# Nanobody substitutions against an Actinomycetota N-acetyltransferase family protein

Target, an N-acetyltransferase family protein from Actinomycetota: MNREASDADLPAIVEIFNQLLATTTIEWTDEAHTVDGRRQWLHEHRERGDPVLVATDDAAQVVGVAAYGDFRDAKKWPGYRFTVEHSIHVRQDCWGRGVGRSLLEALVAQARLAGKHVMVGAIDEDNVGSIEFHRRLGFVEVARMPEIGFKHDRWLGLVLVQRTL

Starting nanobody, numbered sequentially like the target: QVQLQESGGGLVQAGGSLRLSCAASGTISSILEYGWYRQAPGKEREFVATISRSGRTNYADSVKGRFTISRDNAKNTVYLQMNSLKPEDTAVYYCAVAALLSEDDDGVELYWGQGTQVTVSS

In silico complex, binder last:
Amino acid sequence: MNREASDADLPAIVEIFNQLLATTTIEWTDEAHTVDGRRQWLHEHRERGDPVLVATDDAAQVVGVAAYGDFRDAKKWPGYRFTVEHSIHVRQDCWGRGVGRSLLEALVAQARLAGKHVMVGAIDEDNVGSIEFHRRLGFVEVARMPEIGFKHDRWLGLVLVQRTL
Amino acid sequence: QVQLQESGGGLVQAGGSLRLSCAASGTISSILEYGWYRQAPGKEREFVATISRSGRTNYADSVKGRFTISRDNAKNTVYLQMNSLKPEDTAVYYCAVAALLSEDDDGVELYWGQGTQVTVSS
């Protein structure tokens, strides 16, 4: 079930973020997230009018987190104000159950209602599954940048995908 | 299925106020977001405002400070208070929702109302 995140969800959100931080290349940093840091992140989204969603299982446990925000700082560069970038984090033992698809479709619906024109995704080029997942959901690859990041003692390439809303 | 019915449109003089409402009915598990859009003759439909279930809002630049969106989740109803109306606000106003229809189905669907006419005379 998808719903908006609340402060009560923060411990579960942090746990999901740190699980994926340790085991994947979804985030290109080594610094663990904290409840206080994710509280600030959640409140900043709310103040900008940008959504943060959680997915819950049958036991009401949080299994996924999704959000979008400005692709580029629209206060500095107002021409970007209709372009958003999403992020989706799904607990690893819940992969393959449609959680990510459901969350991304909900973000797309909210972006459309908010008058956004384009949604961008940024994906590790080695994550072929995620690239294909986005293509099936109407995103088109628009850039590929080799060796632009570094994590787990190796160079990482970035694929940018976008969907017109 | 979800059905949307707008009300509260009409004719008003410049500087006046109107309050639009839109009730959603049908089989709904929850509404994630409510929205208002408008379409003037010969123009494309444009975004006006949104409000989420939790009260998070967005406004088009052209209406900030003059329009206020609000909702009543218990009634599945969204409102648009329109103050300091200008002739350029003349349009058909549409409500929209992003809704979840069932707890077992995570699919989000967009539904649109039929529209209500707002006319602002100079």

All structures and binding effects here are computed rather than measured, and may be mistaken.

## S54K and L100W

Binder S54, in CDR2, hydrogen bonds to target E4 through both backbone and side chain, while L100, in CDR3, only grazes target N2. What happens when they become lysine and tryptophan?

Predicted affinity decreases, and the starting design remains the current lead. The variant has no reliable docked structure. Lysine could in principle pair with E4, but any such benefit is not apparent, and the loss cannot be assigned to either substitution.

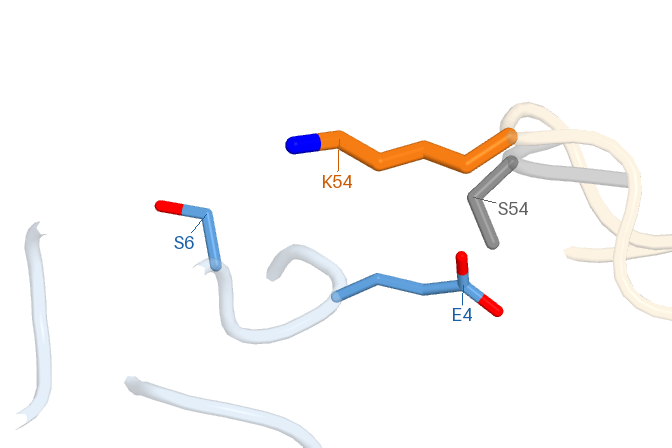
S54K beside target E4 and S6, with the old side chain gray, the new one orange and target residues blue, as in all the close-ups. These views use one predicted model apiece and draw its polar contacts as dashes; only those that persist from model to model count as bonds in the text.

## S54L and L100I

How do leucine and isoleucine fare at these same binder positions, replacing the serine bonded to target E4 and the leucine near target N2?

Predicted affinity increases, making this variant the current lead. L54 keeps the backbone hydrogen bond and lies against E4, while I100 still only brushes N2. Binder R56 gains contact with target R46, though binder D106 and L110 lose their packing against target S102 and L113, respectively. Covering the carbon portion of E4 may be worth more than the serine hydroxyl, but neither substitution is tested alone.

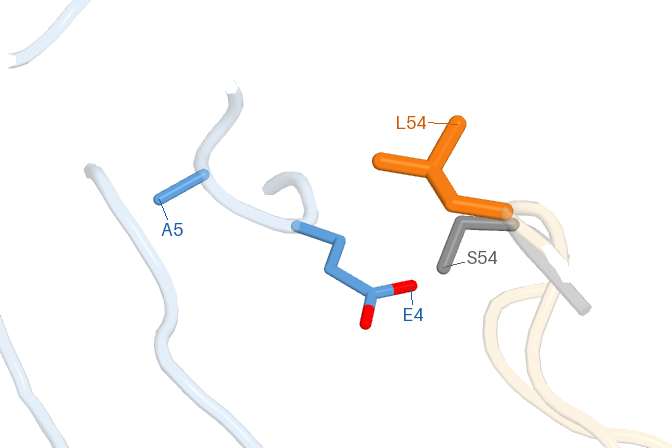
S54L with target E4 and A5.

## R56Y

Binder R56, in CDR2, forms a salt bridge with target E4, hydrogen bonds to the backbone of target G49, and rests against target R46, G49, D50 and P51. What does tyrosine do in its place?

It decreases predicted affinity, so the current lead stands. Y56 packs and hydrogen bonds with R46, and the backbone of binder R53 gains a hydrogen bond to E4. These apparently fall short of replacing the salt bridge and the contacts along the target loop.

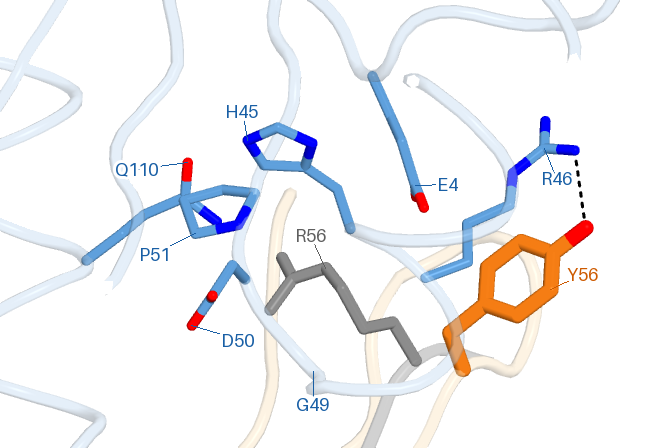
R56Y among target E4, R46, G49, D50 and P51.

## I100L and L110W

In CDR3, binder I100 lightly touches target N2, and binder L110 sits against A109 and R112 on a target helix. What follows from restoring leucine at 100 and placing tryptophan at 110?

Predicted affinity decreases sharply, no dependable pose emerges, and the current lead is kept. Since the starting design accommodates L100, crowding of the helix by tryptophan is the likelier explanation, although this pair does not prove it.

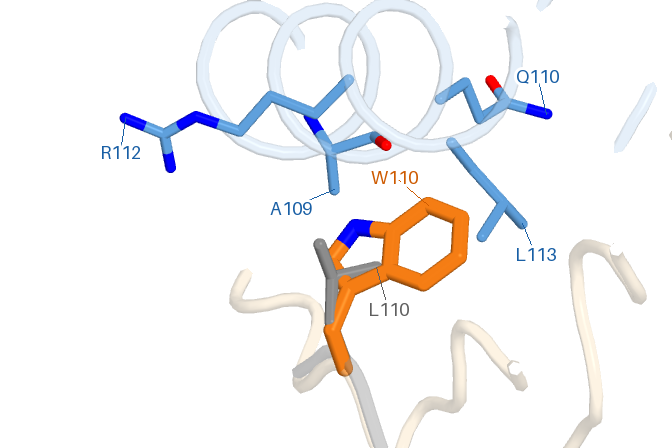
L110W overlaid on the earlier design's pose, with target A109, Q110, R112 and L113.

## G35Y and S52Q

Binder G35, in CDR1, has marginal contact with target L113, and binder S52, in CDR2, hydrogen bonds to target E4. How does the interface respond to tyrosine and glutamine here?

There is a large decrease in predicted affinity, and neither substitution is kept. The binder cannot be placed with confidence. Both positions may be short of room: tyrosine adds a ring where there was no side chain, and glutamine may overshoot the hydrogen bond that serine makes.

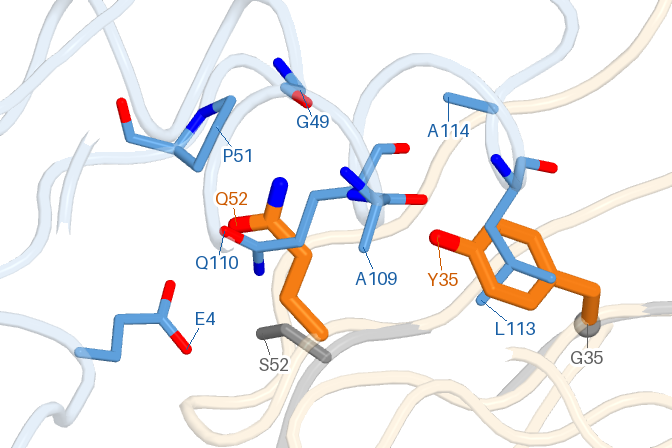
S52Q and G35Y overlaid on the earlier design's pose, near target E4, Q110 and L113.

## R56Y and A98V

Binder R56 still engages target E4, R46 and the loop from G49 to P51, while binder A98, in CDR3, scarcely reaches target L113. What if tyrosine at 56 comes with valine at 98?

Together they increase predicted affinity and give the new current lead. Y56 again packs and hydrogen bonds with target R46, and V98 fits against target A109, Q110 and L113. Binder L32 gains target R3 and L53, and binder R53 bonds to E4 through its backbone, while binder V108 and L110 lose contact with A109.

Because R56Y alone is unfavorable on the same background, the gain traces to A98V. Valine probably fills a gap against the helix that alanine leaves open.

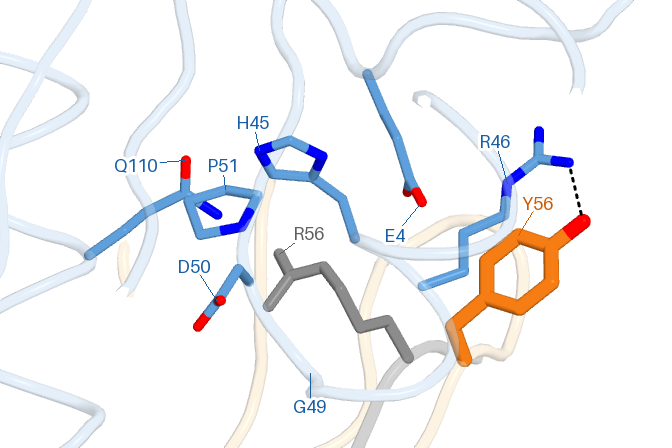
R56Y with target E4, R46 and the loop from G49 to P51.

## L32W and E103L

Binder L32, in CDR1, nestles against target R3, L53 and Q110, and binder E103, in CDR3, touches target M1. What is the effect of tryptophan and leucine, respectively?

Predicted affinity decreases steeply, leaving the current lead in place, and the variant lacks a credible pose. Tryptophan may be too bulky for the space around L32, or leucine may disturb CDR3 by removing a charge. The pair cannot separate these possibilities.

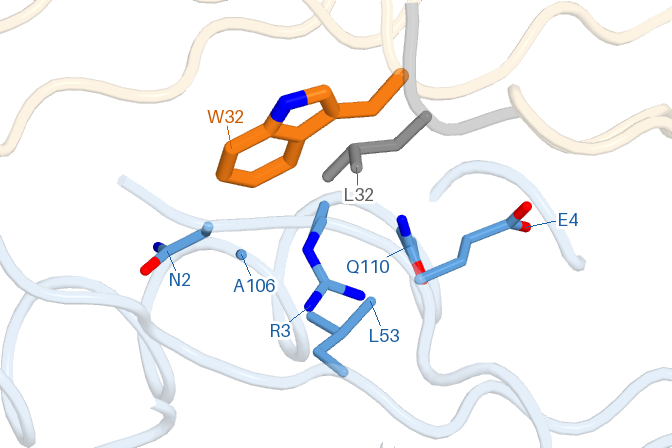
L32W near target R3, L53 and Q110.

## T50D and D106G

Binder T50, in CDR2, lies against target L113. Binder D106, in CDR3, forms a salt bridge with target R101 in the current lead. What comes of aspartate at 50 and glycine at 106?

The result is a large decrease in predicted affinity, with no trustworthy pose, so both are dropped. Aspartate would put a charge beside a hydrophobic leucine, while glycine removes the salt bridge and may loosen the loop. Either could be responsible.

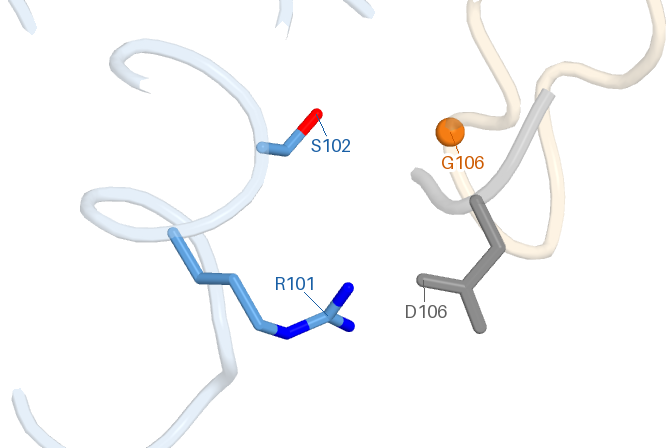
D106G overlaid on the earlier design's pose, with target R101 and S102.

## E33L and V98A

Binder E33, in CDR1, hydrogen bonds to target Q110 and touches target L113, while binder V98 contacts both of these and target A109. How does leucine at 33 perform with alanine back at 98?

Predicted affinity decreases greatly, and the current lead is unchanged. L33 packs against Q110 and L113 without the hydrogen bond, and A98 hardly meets L113. Binder L32 and L54 lose target L53 and S6, respectively, although binder D106 gains target M1 and binder V108 regains A109. The result fits the earlier value of valine, but the missing hydrogen bond may also matter.

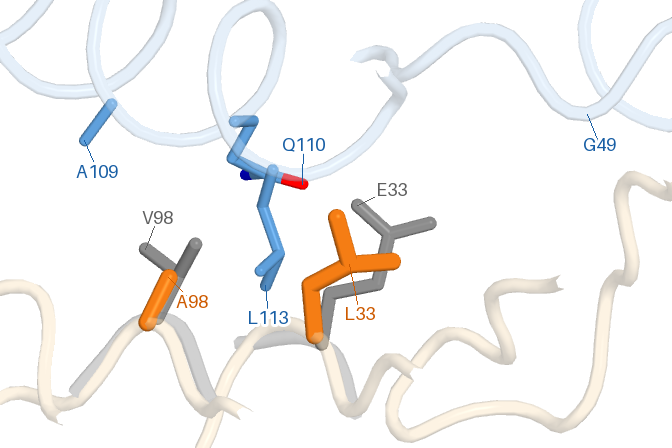
E33L and V98A facing target A109, Q110 and L113.

## G35K and L54I

Binder G35 is just within reach of target L113. Binder L54 packs against target E4 and S6, with a backbone hydrogen bond to E4. What do lysine at 35 and isoleucine at 54 bring?

They bring a steep decrease in predicted affinity and are not carried forward. No convincing pose is found. As with G35Y, a large side chain at 35 may not fit, but isoleucine's branching near the backbone could also upset the bond to E4.

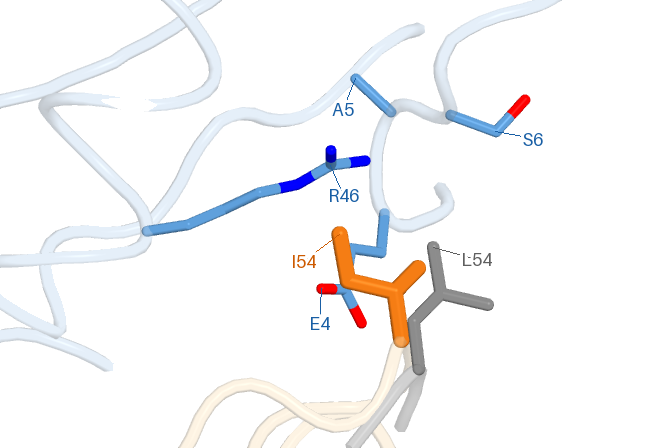
L54I overlaid on the earlier design's pose, with target E4, A5, S6 and R46.

## Y56F

Binder Y56 both packs and hydrogen bonds with target R46. What happens when phenylalanine takes away its hydroxyl?

Predicted affinity is essentially unchanged, and the current lead keeps tyrosine. F56 still lies against R46, suggesting that the ring supplies the useful contact and the hydrogen bond adds little.

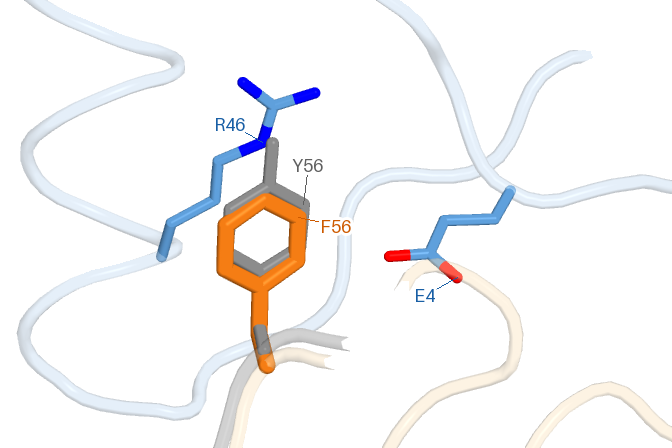
Y56F beside target R46 and E4.

## Y56E

Binder Y56 meets the positively charged target R46 with a neutral ring. How does a negatively charged glutamate compare?

With glutamate, predicted affinity decreases sharply and the pose becomes uncertain, so Y56 stays. A salt bridge to R46 is conceivable, but target E4 and D50 are also nearby and may repel an acid. Glutamate also lacks the broad, flat group that arginine, tyrosine and phenylalanine all offer.

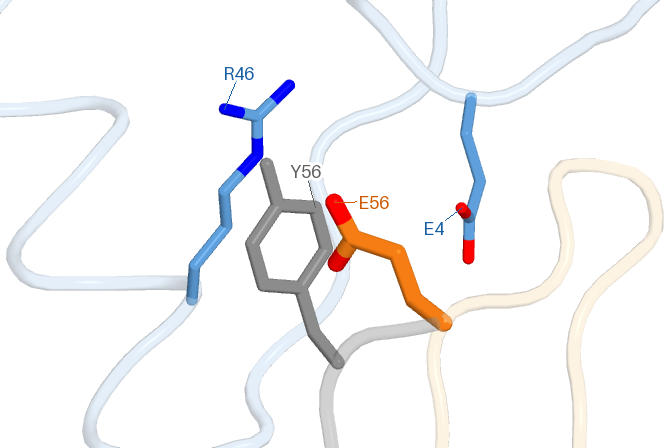
Y56E beside target R46 and E4.

## L32Y and R53Y

Binder L32 contacts target R3, L53 and Q110, and binder R53, in CDR2, hydrogen bonds to target E4 through its backbone. What does tyrosine at both positions do?

Predicted affinity again decreases by a wide margin, without a reliable pose, and the current lead holds. Both variants with an aromatic residue at 32 fare badly, which suggests limited space, though each carries a second substitution.

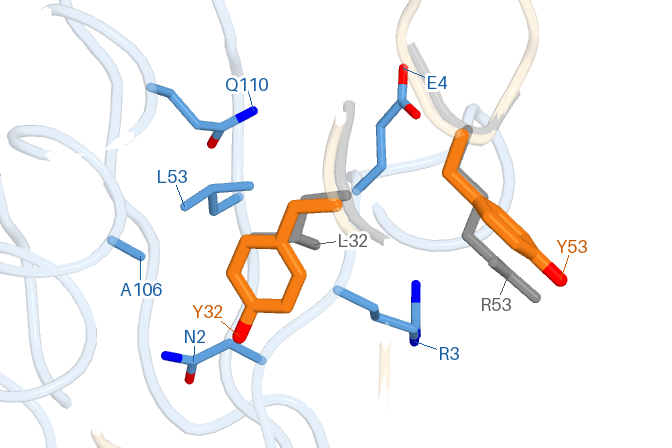
L32Y and R53Y with target R3, E4, L53 and Q110.

## S29L and T50I

Binder S29, in CDR1, skims target M1, and binder T50 rests on target L113. How do the more hydrophobic leucine and isoleucine fare?

A large decrease in predicted affinity leaves the current lead as it is. L29 now packs against M1, and I50 maintains contact with L113. These contacts do not explain the loss.

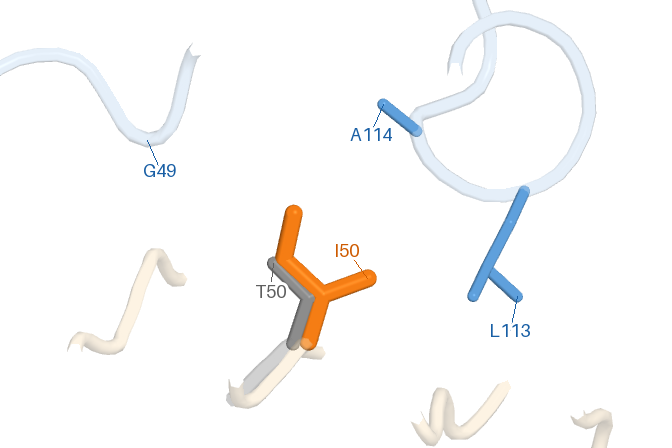
T50I near target G49, L113 and A114.

## E33R

Binder E33 hydrogen bonds to target Q110 and lies against target L113. What does reversing its charge with arginine do?

Predicted affinity increases, and this variant becomes the current lead. R33 preserves both interactions, while binder D106 gains packing against target M1 and hydrogen bonds to the backbone of target M1 and N2. Neutral Q110 can bond with either charge. Arginine may better suit the acidic target D50 in the vicinity, but no salt bridge appears, so the reason is uncertain.

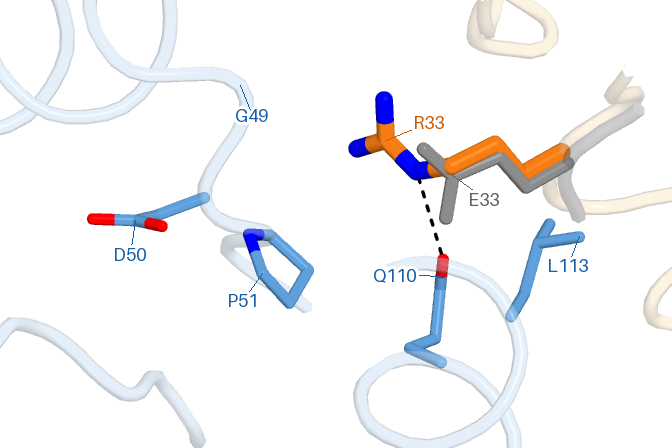
E33R with target D50, Q110 and L113.

## R53E and V98I

Binder R53 bonds to target E4 through its backbone, and binder V98 packs against target A109, Q110 and L113. What changes with glutamate at 53 and isoleucine at 98?

Predicted affinity stays about level, so neither is adopted. I98 touches the same residues as valine. E53 keeps the backbone bond, adds a hydrogen bond to the backbone of E4 and packs against target R3 and E4, but brings like charges close together. Binder N58 gains hydrogen bonds to the backbone of target R46 and E47, and binder W112 meets target L113. Repulsion may offset the added contacts.

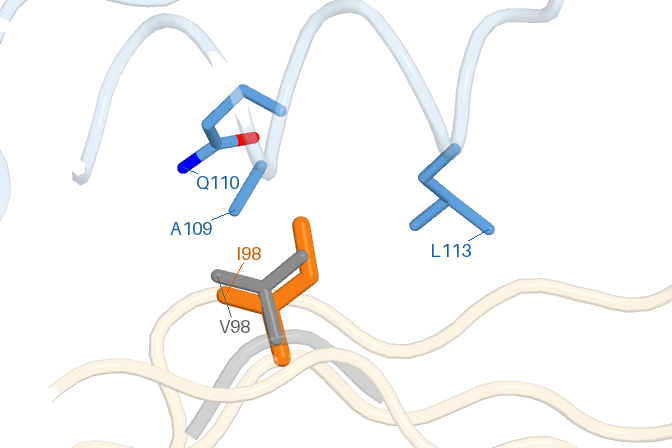
V98I against target A109, Q110 and L113.

## The resulting design

The best design overall carries E33R, S54L, R56Y, A98V and L100I. Its predicted affinity is far higher than that of the start, and its interface is modelled with confidence.

Final sequence: QVQLQESGGGLVQAGGSLRLSCAASGTISSILRYGWYRQAPGKEREFVATISRLGYTNYADSVKGRFTISRDNAKNTVYLQMNSLKPEDTAVYYCAVVAILSEDDDGVELYWGQGTQVTVSS

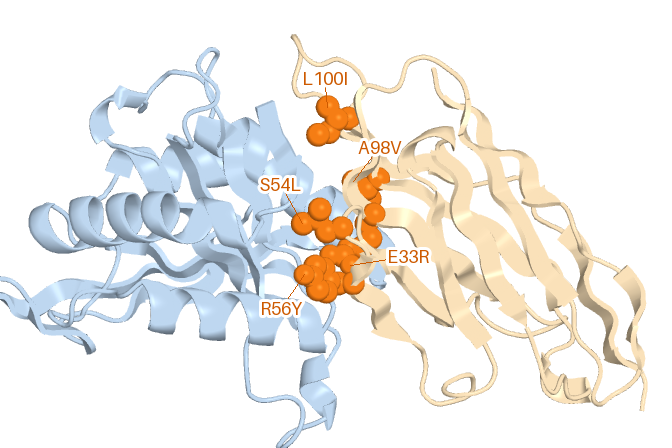
The whole final complex, with the target pale blue, the binder pale orange and side chains that differ from the start as orange spheres.

## What this target wants from a binder

The predictions favor close packing on the target helix around A109, Q110 and L113. Binder position 98 suits a branched hydrophobic residue, valine or possibly isoleucine, over alanine. Position 33 suits a long side chain that can hydrogen bond to Q110, with arginine preferred to glutamate. Binder T50, L110 and the unvaried framework residue Y37 also gather around L113.

Target E4 is held by hydrogen bonds from binder S52 and the backbone at 53 and 54, with leucine at 54 adding packing. Against target R46, tyrosine and phenylalanine serve about equally at binder position 56, although tyrosine is not in itself an improvement on arginine. Binder I100, E103 and D106 cover the target's N-terminus.

The clearest thing to avoid is glutamate at binder position 56. On the weaker evidence of paired substitutions, the predictions also discourage larger side chains at binder positions 32, 35, 52 and 110, replacing T50 with aspartate or isoleucine, and removing the side chain of D106.